# Fitting an antibody Fv to a helical patch on a DUF1127 protein

The binder covers a mostly helical surface, with a short connecting loop, on a DUF1127 domain-containing protein from Rhodobacterales. Aromatic, aliphatic and charged side chains share this surface. All structures here are modeled rather than measured, so every effect on binding is a prediction.

Target sequence: MAVTRSNSGLDVVLDAGRSIFHQKRDQIRQALAKRRVYRTTFFELAALTDRDLRDLGIPRSNIKRLALEAAYGL

Starting Fv: VH: EVQLVQSGAEVKKPGASVKVSCKASGYTDTELIIHWVRQAPGQGLEWIGGIDMEEGITIYRRKFQGRVTMTADTSTSTVYMELSSLRSEDTAVYYCARIEGRALDYWGQGTLVTVSS VL: DVQVTQSPSSLSASVGDRVTITCRSSQSITSSLRLTSFSWYLHKPGKAPQLLIYETSKRASGVPDRFSGSGSGTDFTLTISSLQPEDFATYYCMQWSNGQFTFGQGTKVEIK

Predicted structure:
Amino acid sequence: MAVTRSNSGLDVVLDAGRSIFHQKRDQIRQALAKRRVYRTTFFELAALTDRDLRDLGIPRSNIKRLALEAAYGL
Amino acid sequence: EVQLVQSGAEVKKPGASVKVSCKASGYTDTELIIHWVRQAPGQGLEWIGGIDMEEGITIYRRKFQGRVTMTADTSTSTVYMELSSLRSEDTAVYYCARIEGRALDYWGQGTLVTVSS
Amino acid sequence: DVQVTQSPSSLSASVGDRVTITCRSSQSITSSLRLTSFSWYLHKPGKAPQLLIYETSKRASGVPDRFSGSGSGTDFTLTISSLQPEDFATYYCMQWSNGQFTFGQGTKVEIK
């Protein structure tokens, strides 16, 4: 006769571990996606000539700040 | 006039790393954005990534993410590209080039990296 | 990721010929800031690549006027109106978009 034992407690711990793992993975993916937006936005603006930036009303000194704002909302 | 001078040829074994330098001269300021492009024998040009010397911010082609590291030394106007876990397929001439106006207008002379057993 | 398909992969031509090389991008050259560009390069063995055309149709400094570029959307063309002996080389197009570069696979122009 099989008896229910605290394998349900072990199953809860394993399920919690899997859930935490998936949450951490998703957080890492989101952070990588935001950093990609930062890097691509930065290099997109940084490749512009001084004339192009002037036409857009963007000082070259502001490129990093604008890329951070685009990626992280800062 | 702008010049980009690269370090000399390298011979490496599979699994090793290589670090190629690219020194800029003729500049009067520190703002410099350098991209790296390679050509394997019998193949076309392949973009690897880029670095802004002043900010140290990098962007890498997805294929190289995790194997390439680019760094800069503003005091010497030099950027470096390090490629790790080398394979025979990494045998190529590696070029640095300056971006201006969304194009690569000045190129280094190239650095041959040979990866052989 | 953007892909750029260049054609032909090679061609044979004589001095004086008109040569046309095309590139097609897998997506239209647009970005959130509309900051994309298309350029053309000449490459000879043992030498660094040389910028010929930037921003689709603008010749780089020192580039002869026999080289012209055109295009829009996803389709871009380099034309050499009268091929010269020094023009036998491999030509590459390149798309710049989202801070990144994508080269076409190249067109080798050989002497007939």

Binder residues are marked VH or VL and numbered sequentially along each chain. Each design is built on and compared with the reference, the best design so far, initially the starting Fv.

## The VH and VL binding loops

Q: What follows from phenylalanine in place of VH Asp52 (CDR-H2) and asparagine in place of VH Gly101 (CDR-H3)?

A: The design ranks lower. Neither it nor the starting Fv has a reliable position on the target, so contacts cannot explain why.

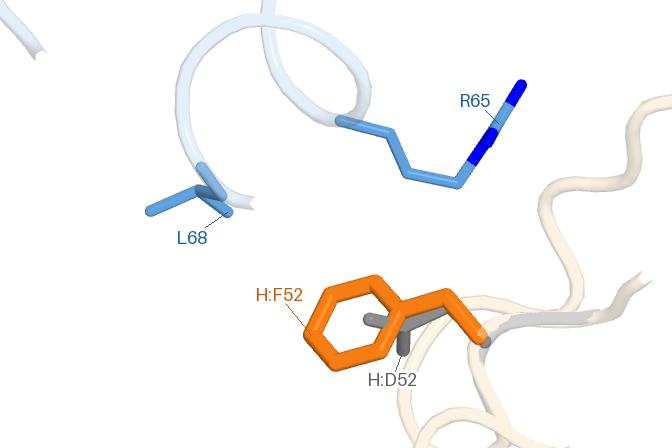
Phenylalanine (orange) in place of VH Asp52 (gray), with target Arg65 and Leu68 (blue) and the old binder overlaid on the new pose. In every panel, a dashed line is a polar contact in that particular model; the text goes by what most predictions agree on, which may be fewer bonds.

Q: How do asparagine in place of VH His35 (CDR-H1) and leucine in place of VH Ile57 (CDR-H2) fare?

A: The pair is inferior by the score. One substitution removes a ring and the other moves a branch point, but the docking remains uncertain.

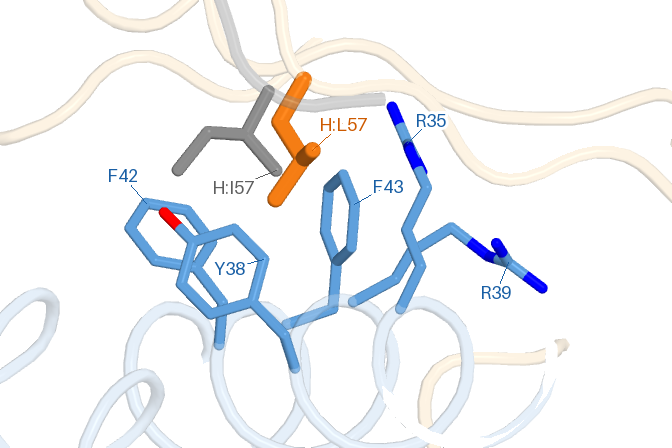
Leucine in place of VH Ile57, with target Tyr38, Phe42 and Phe43.

Q: What about leucine in place of VL Ser31 (CDR-L1) and lysine in place of VL Asn98 (CDR-L3)?

A: This is predicted to be damaging. The added hydrophobicity and positive charge yield no dependable pose to interpret.

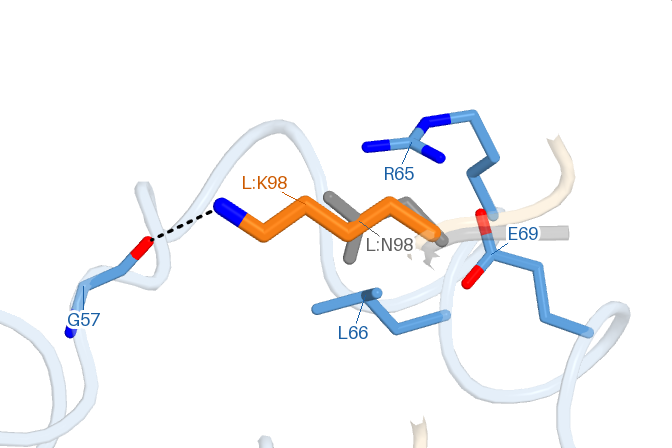
Lysine in place of VL Asn98, with target Arg65, Leu66 and Glu69 and the old binder overlaid on the new pose.

Q: What comes of threonine in place of VH Ile59 (CDR-H2) and aspartate in place of VL Ser32 (CDR-L1)?

A: The design ranks lower. Both sites become more polar, and the Fv's placement stays unresolved.

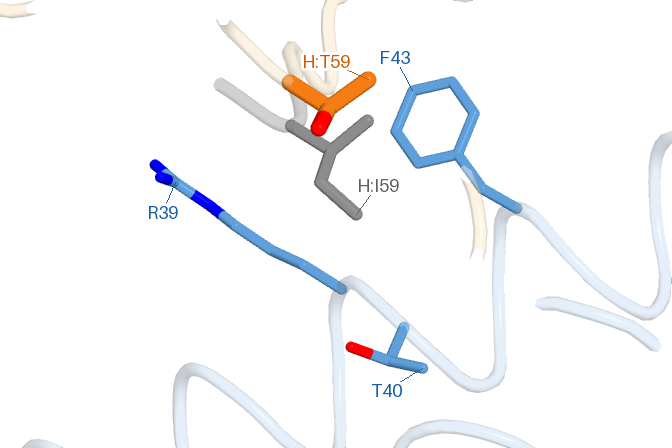
Threonine in place of VH Ile59, with target Arg39, Thr40 and Phe43.

Q: How does phenylalanine in place of VH Ile57 perform with lysine in place of VL Trp96 (CDR-L3)?

A: It is inferior by the score. One loop gains an aromatic side chain and another loses one, with no trustworthy contacts to separate their effects.

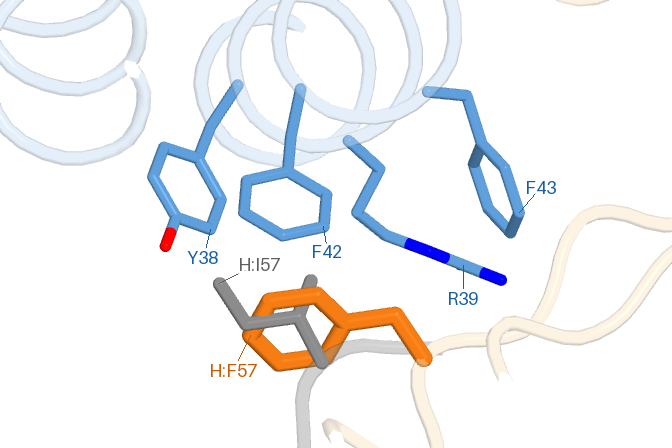
Phenylalanine in place of VH Ile57, with target Tyr38, Phe42 and Phe43.

Q: What happens with valine in place of VH Asp52 and lysine in place of VL Ser31?

A: The combination is predicted to be damaging. Both shift the net charge in the positive direction, but the pose is too doubtful to suggest a cause.

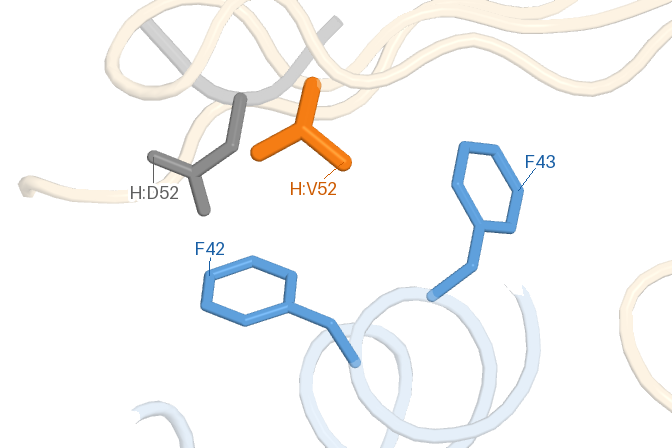
Valine in place of VH Asp52, with target Phe42 and Phe43.

Q: What about serine in place of VH Asp52 and phenylalanine in place of VL Leu35 (CDR-L1)?

A: This design ranks higher and becomes the reference. A credible pose emerges, with VH Ser52 against target Phe42 and VL Phe35 against target Leu48. A small neutral side chain plausibly suits an aromatic neighbor better than a carboxylate does, while phenylalanine offers leucine a broad nonpolar face. Neither substitution can be credited alone.

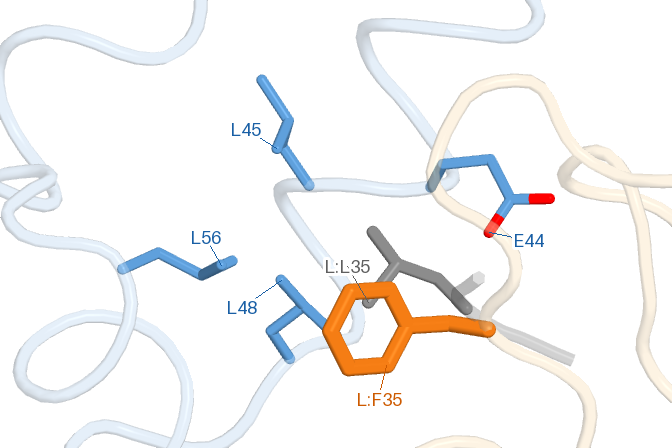
Phenylalanine in place of VL Leu35, with target Glu44, Leu45, Leu48 and Leu56.

## The target from Tyr38 to Thr49

Q: What is the effect of lysine in place of VH Gly101?

A: It is predicted to destabilize the complex. Glycine only grazes target Ala47 and Thr49, whereas lysine rests against Thr49. That contact may not repay the cost of confining a long, charged side chain.

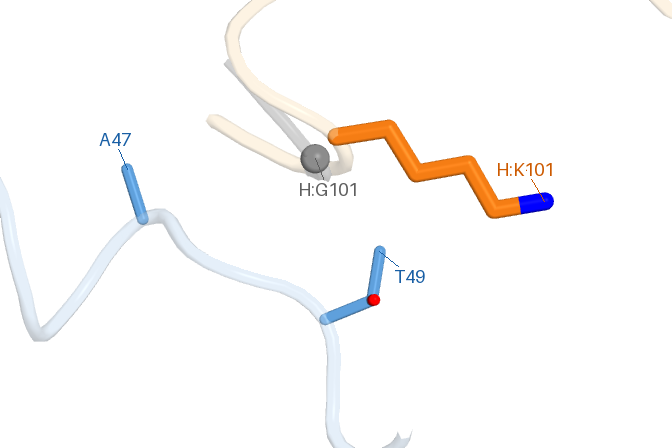
Lysine in place of VH Gly101, with target Ala47 and Thr49.

Q: What is the effect of alanine in place of VH Gly50 (CDR-H2)?

A: It is predicted to stabilize the complex and is carried forward. Glycine scarcely reaches target Phe43; alanine sits against it, and VH Ile57 now meets it too. The added methyl group probably fills a small gap beside the ring.

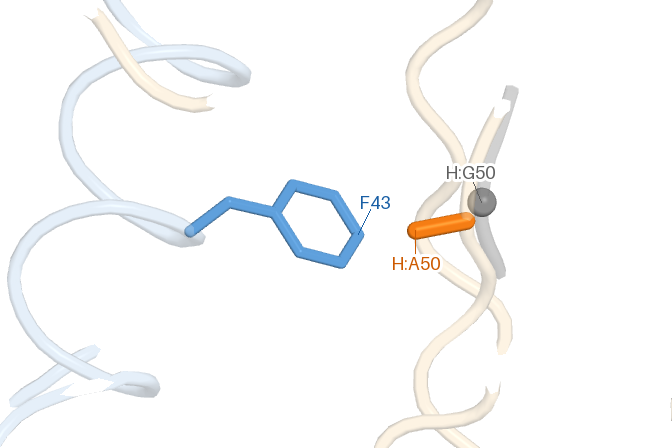
Alanine in place of VH Gly50, with target Phe43.

Q: How does phenylalanine in place of VH Ile57 fare on its own?

A: It ranks far lower. Both side chains contact target Tyr38, Phe42 and Phe43, and VH Ile33 even gains contact with Phe42, so the contacts do not explain the drop. Perhaps a rigid ring fits this aromatic cluster less well than compact isoleucine.

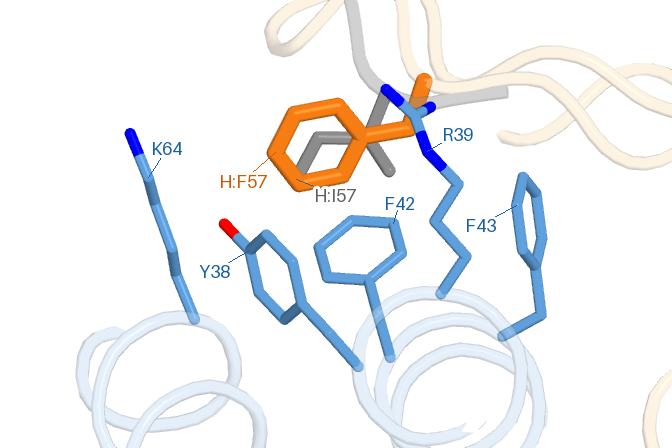
Phenylalanine in place of VH Ile57, with target Tyr38, Phe42, Phe43 and Lys64.

Q: What follows from valine in place of both VH Ile51 and VH Ile59, in CDR-H2?

A: The design is inferior by the score. VH position 51 still brushes target Phe43, and position 59 still lies against it. Each loses a carbon, which might loosen packing, though the unchanged contacts leave the cause open.

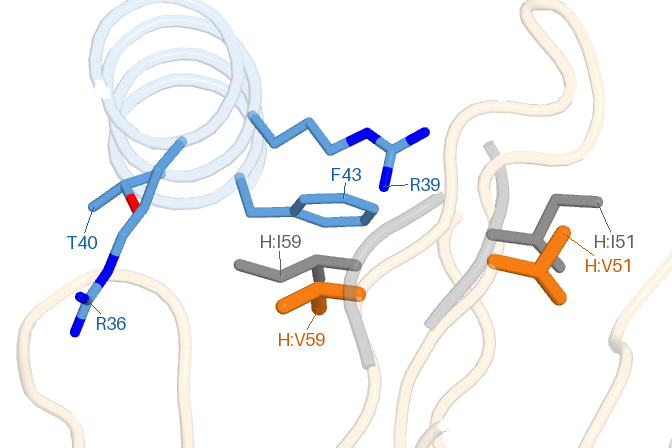
Valines in place of VH Ile51 and Ile59, with target Arg39, Thr40 and Phe43.

Q: What comes of methionine in place of VH Ser52 and aspartate in place of VL Gln100 (CDR-L3)?

A: The pair is predicted to be severely damaging. In the reference, serine meets target Phe42 and glutamine skims target Arg36; the variant cannot be placed reliably. Methionine may crowd Phe42, but the new charge could also contribute.

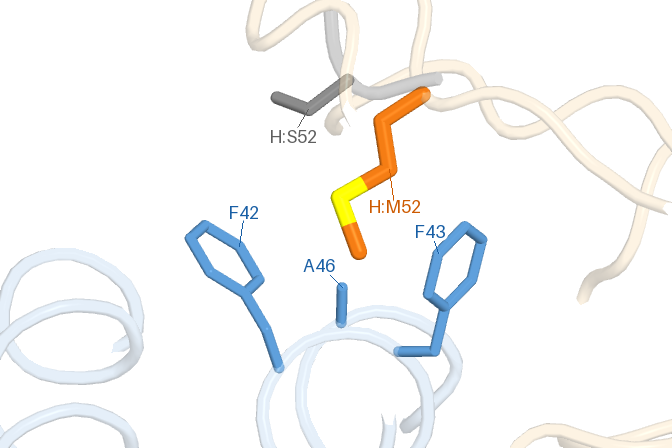
Methionine in place of VH Ser52, with target Phe42, Phe43 and Ala46.

## The helix face and its backbone edge

Q: How do glutamate in place of VH Ile33 (CDR-H1) and aspartate in place of VH Gly101 perform?

A: The design ranks far lower, and its docking becomes uncertain. In the reference, isoleucine covers target Phe43 and Ala46, while glycine now makes a backbone-to-backbone hydrogen bond with target Ala47. Burying a carboxylate at either site would probably be costly, since it must shed bound water.

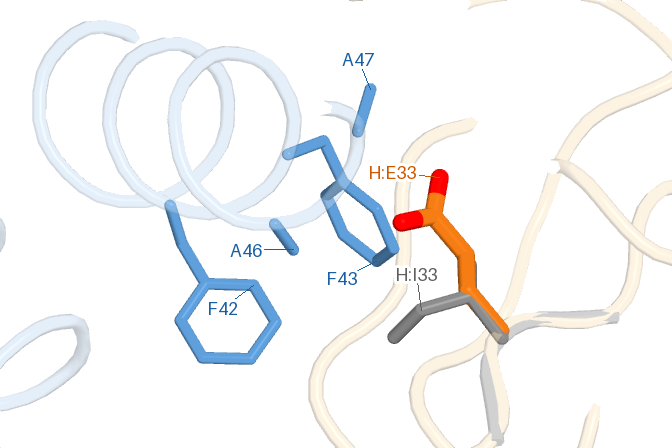
Glutamate in place of VH Ile33, overlaid on the earlier pose, with target Phe42, Phe43, Ala46 and Ala47.

Q: What about arginine in place of VH Ile59 and tyrosine in place of VL Phe35?

A: Together they are predicted to destabilize the complex. Arginine keeps the contact with target Phe43 and adds packing and a hydrogen bond with target Thr40, while VH Ile33 gains target Phe42. However, tyrosine has no stable partner where phenylalanine met target Glu44, Leu45 and Leu48. That loss may outweigh the gains, although neither substitution is tested alone.

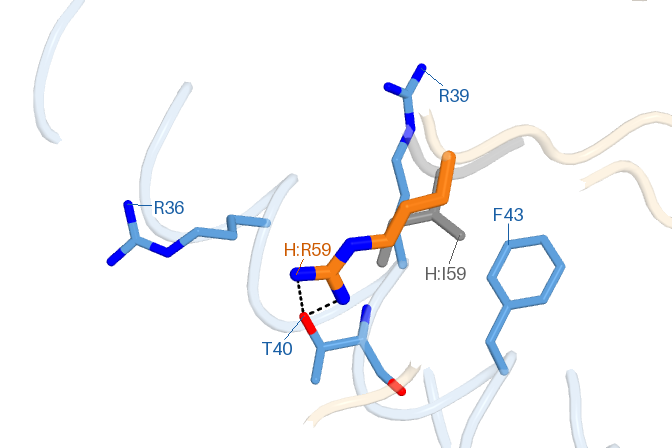
Arginine in place of VH Ile59, with target Arg39, Thr40 and Phe43.

Q: What happens with arginine in place of VH Ser52?

A: It is far inferior by the score. Serine's contact with target Phe42 gives way to an unresolved pose. This single substitution suggests that space here is limited, consistent with the lower-ranked pairs containing phenylalanine, valine or methionine at this position.

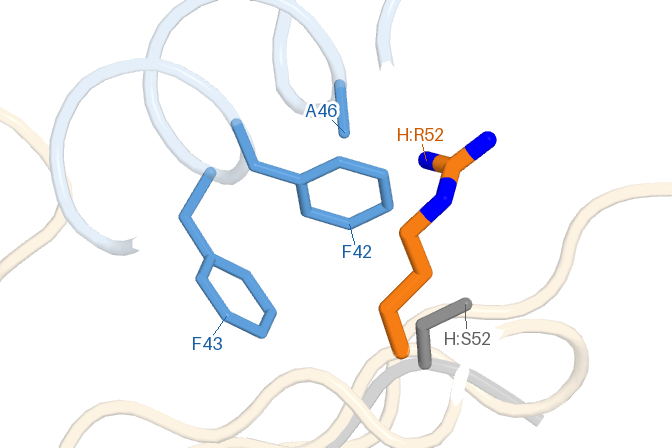
Arginine in place of VH Ser52, overlaid on the earlier pose, with target Phe42, Phe43 and Ala46.

Q: What follows from histidine in place of VH Glu100 and alanine in place of VH Gly101, both in CDR-H3?

A: The pair is predicted to be highly advantageous and becomes the reference. The contacts do not show why: VH position 100 still only grazes target Ala47 and Thr49, position 101 keeps its backbone hydrogen bond to Ala47, and VH Arg102 actually loses its salt bridge with target Asp52. Alanine may stiffen the loop, or removing glutamate may ease repulsion from the target's acidic residues.

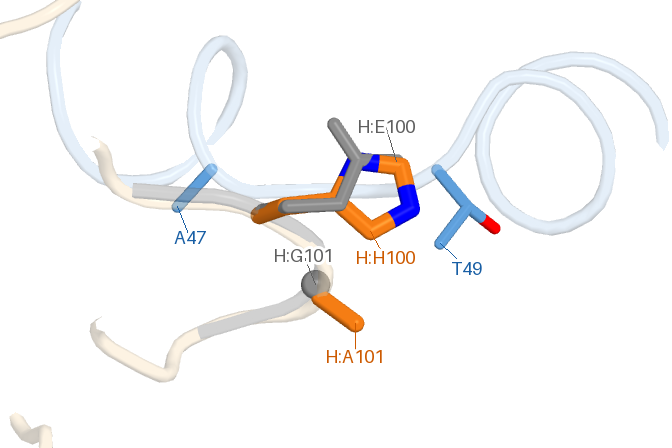
Histidine in place of VH Glu100 and alanine in place of VH Gly101, with target Ala47 and Thr49.

## The whole interface

This reference is the best design overall and ranks far higher than the start. It carries VH Ala50, Ser52, His100 and Ala101, plus VL Phe35.

Final Fv: VH: EVQLVQSGAEVKKPGASVKVSCKASGYTDTELIIHWVRQAPGQGLEWIGAISMEEGITIYRRKFQGRVTMTADTSTSTVYMELSSLRSEDTAVYYCARIHARALDYWGQGTLVTVSS VL: DVQVTQSPSSLSASVGDRVTITCRSSQSITSSLRFTSFSWYLHKPGKAPQLLIYETSKRASGVPDRFSGSGSGTDFTLTISSLQPEDFATYYCMQWSNGQFTFGQGTKVEIK

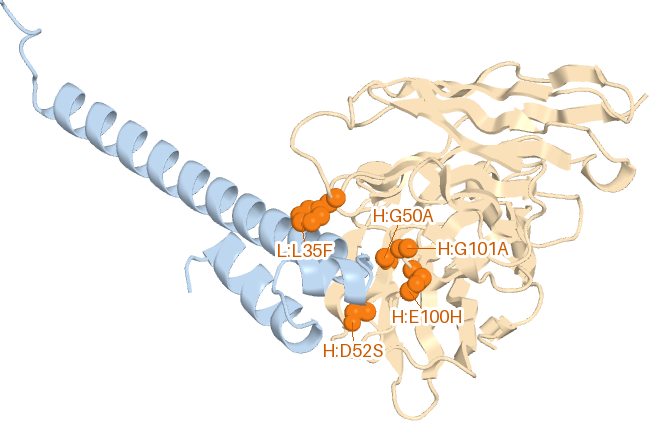
The final complex, with the target pale blue, the binder pale orange and side chains that differ from the start as orange spheres.

The predictions favor a close, largely nonpolar fit around target Tyr38, Phe42 and Phe43. Isoleucines at VH 33, 57 and 59 supply it, together with alanine at VH 50 and a small neutral serine at VH 52. Aromatic side chains suit the VL side, where Trp96 meets target Phe43 and Ala47, and Phe35 meets target Glu44, Leu48 and Leu56.

Polar contacts frame this core in the model. The backbones of VH Ala101 and Arg102 hydrogen-bond to target Ala47, VL Asn98 and Gly99 make backbone hydrogen bonds to target Glu44, and VH Glu55 forms a salt bridge with target Lys64. In CDR-H3, the favored pairing is histidine at VH 100 with a small, uncharged alanine at VH 101.

The predictions argue against bulk at VH 52, phenylalanine at VH 57 and lysine at VH 101. With less certainty, because the substitutions come in pairs, they also disfavor acids at VH 33 and 101, valines at VH 51 and 59, and tyrosine at VL 35. Overall, they favor side chains sized to the available space over larger ones that merely add contacts.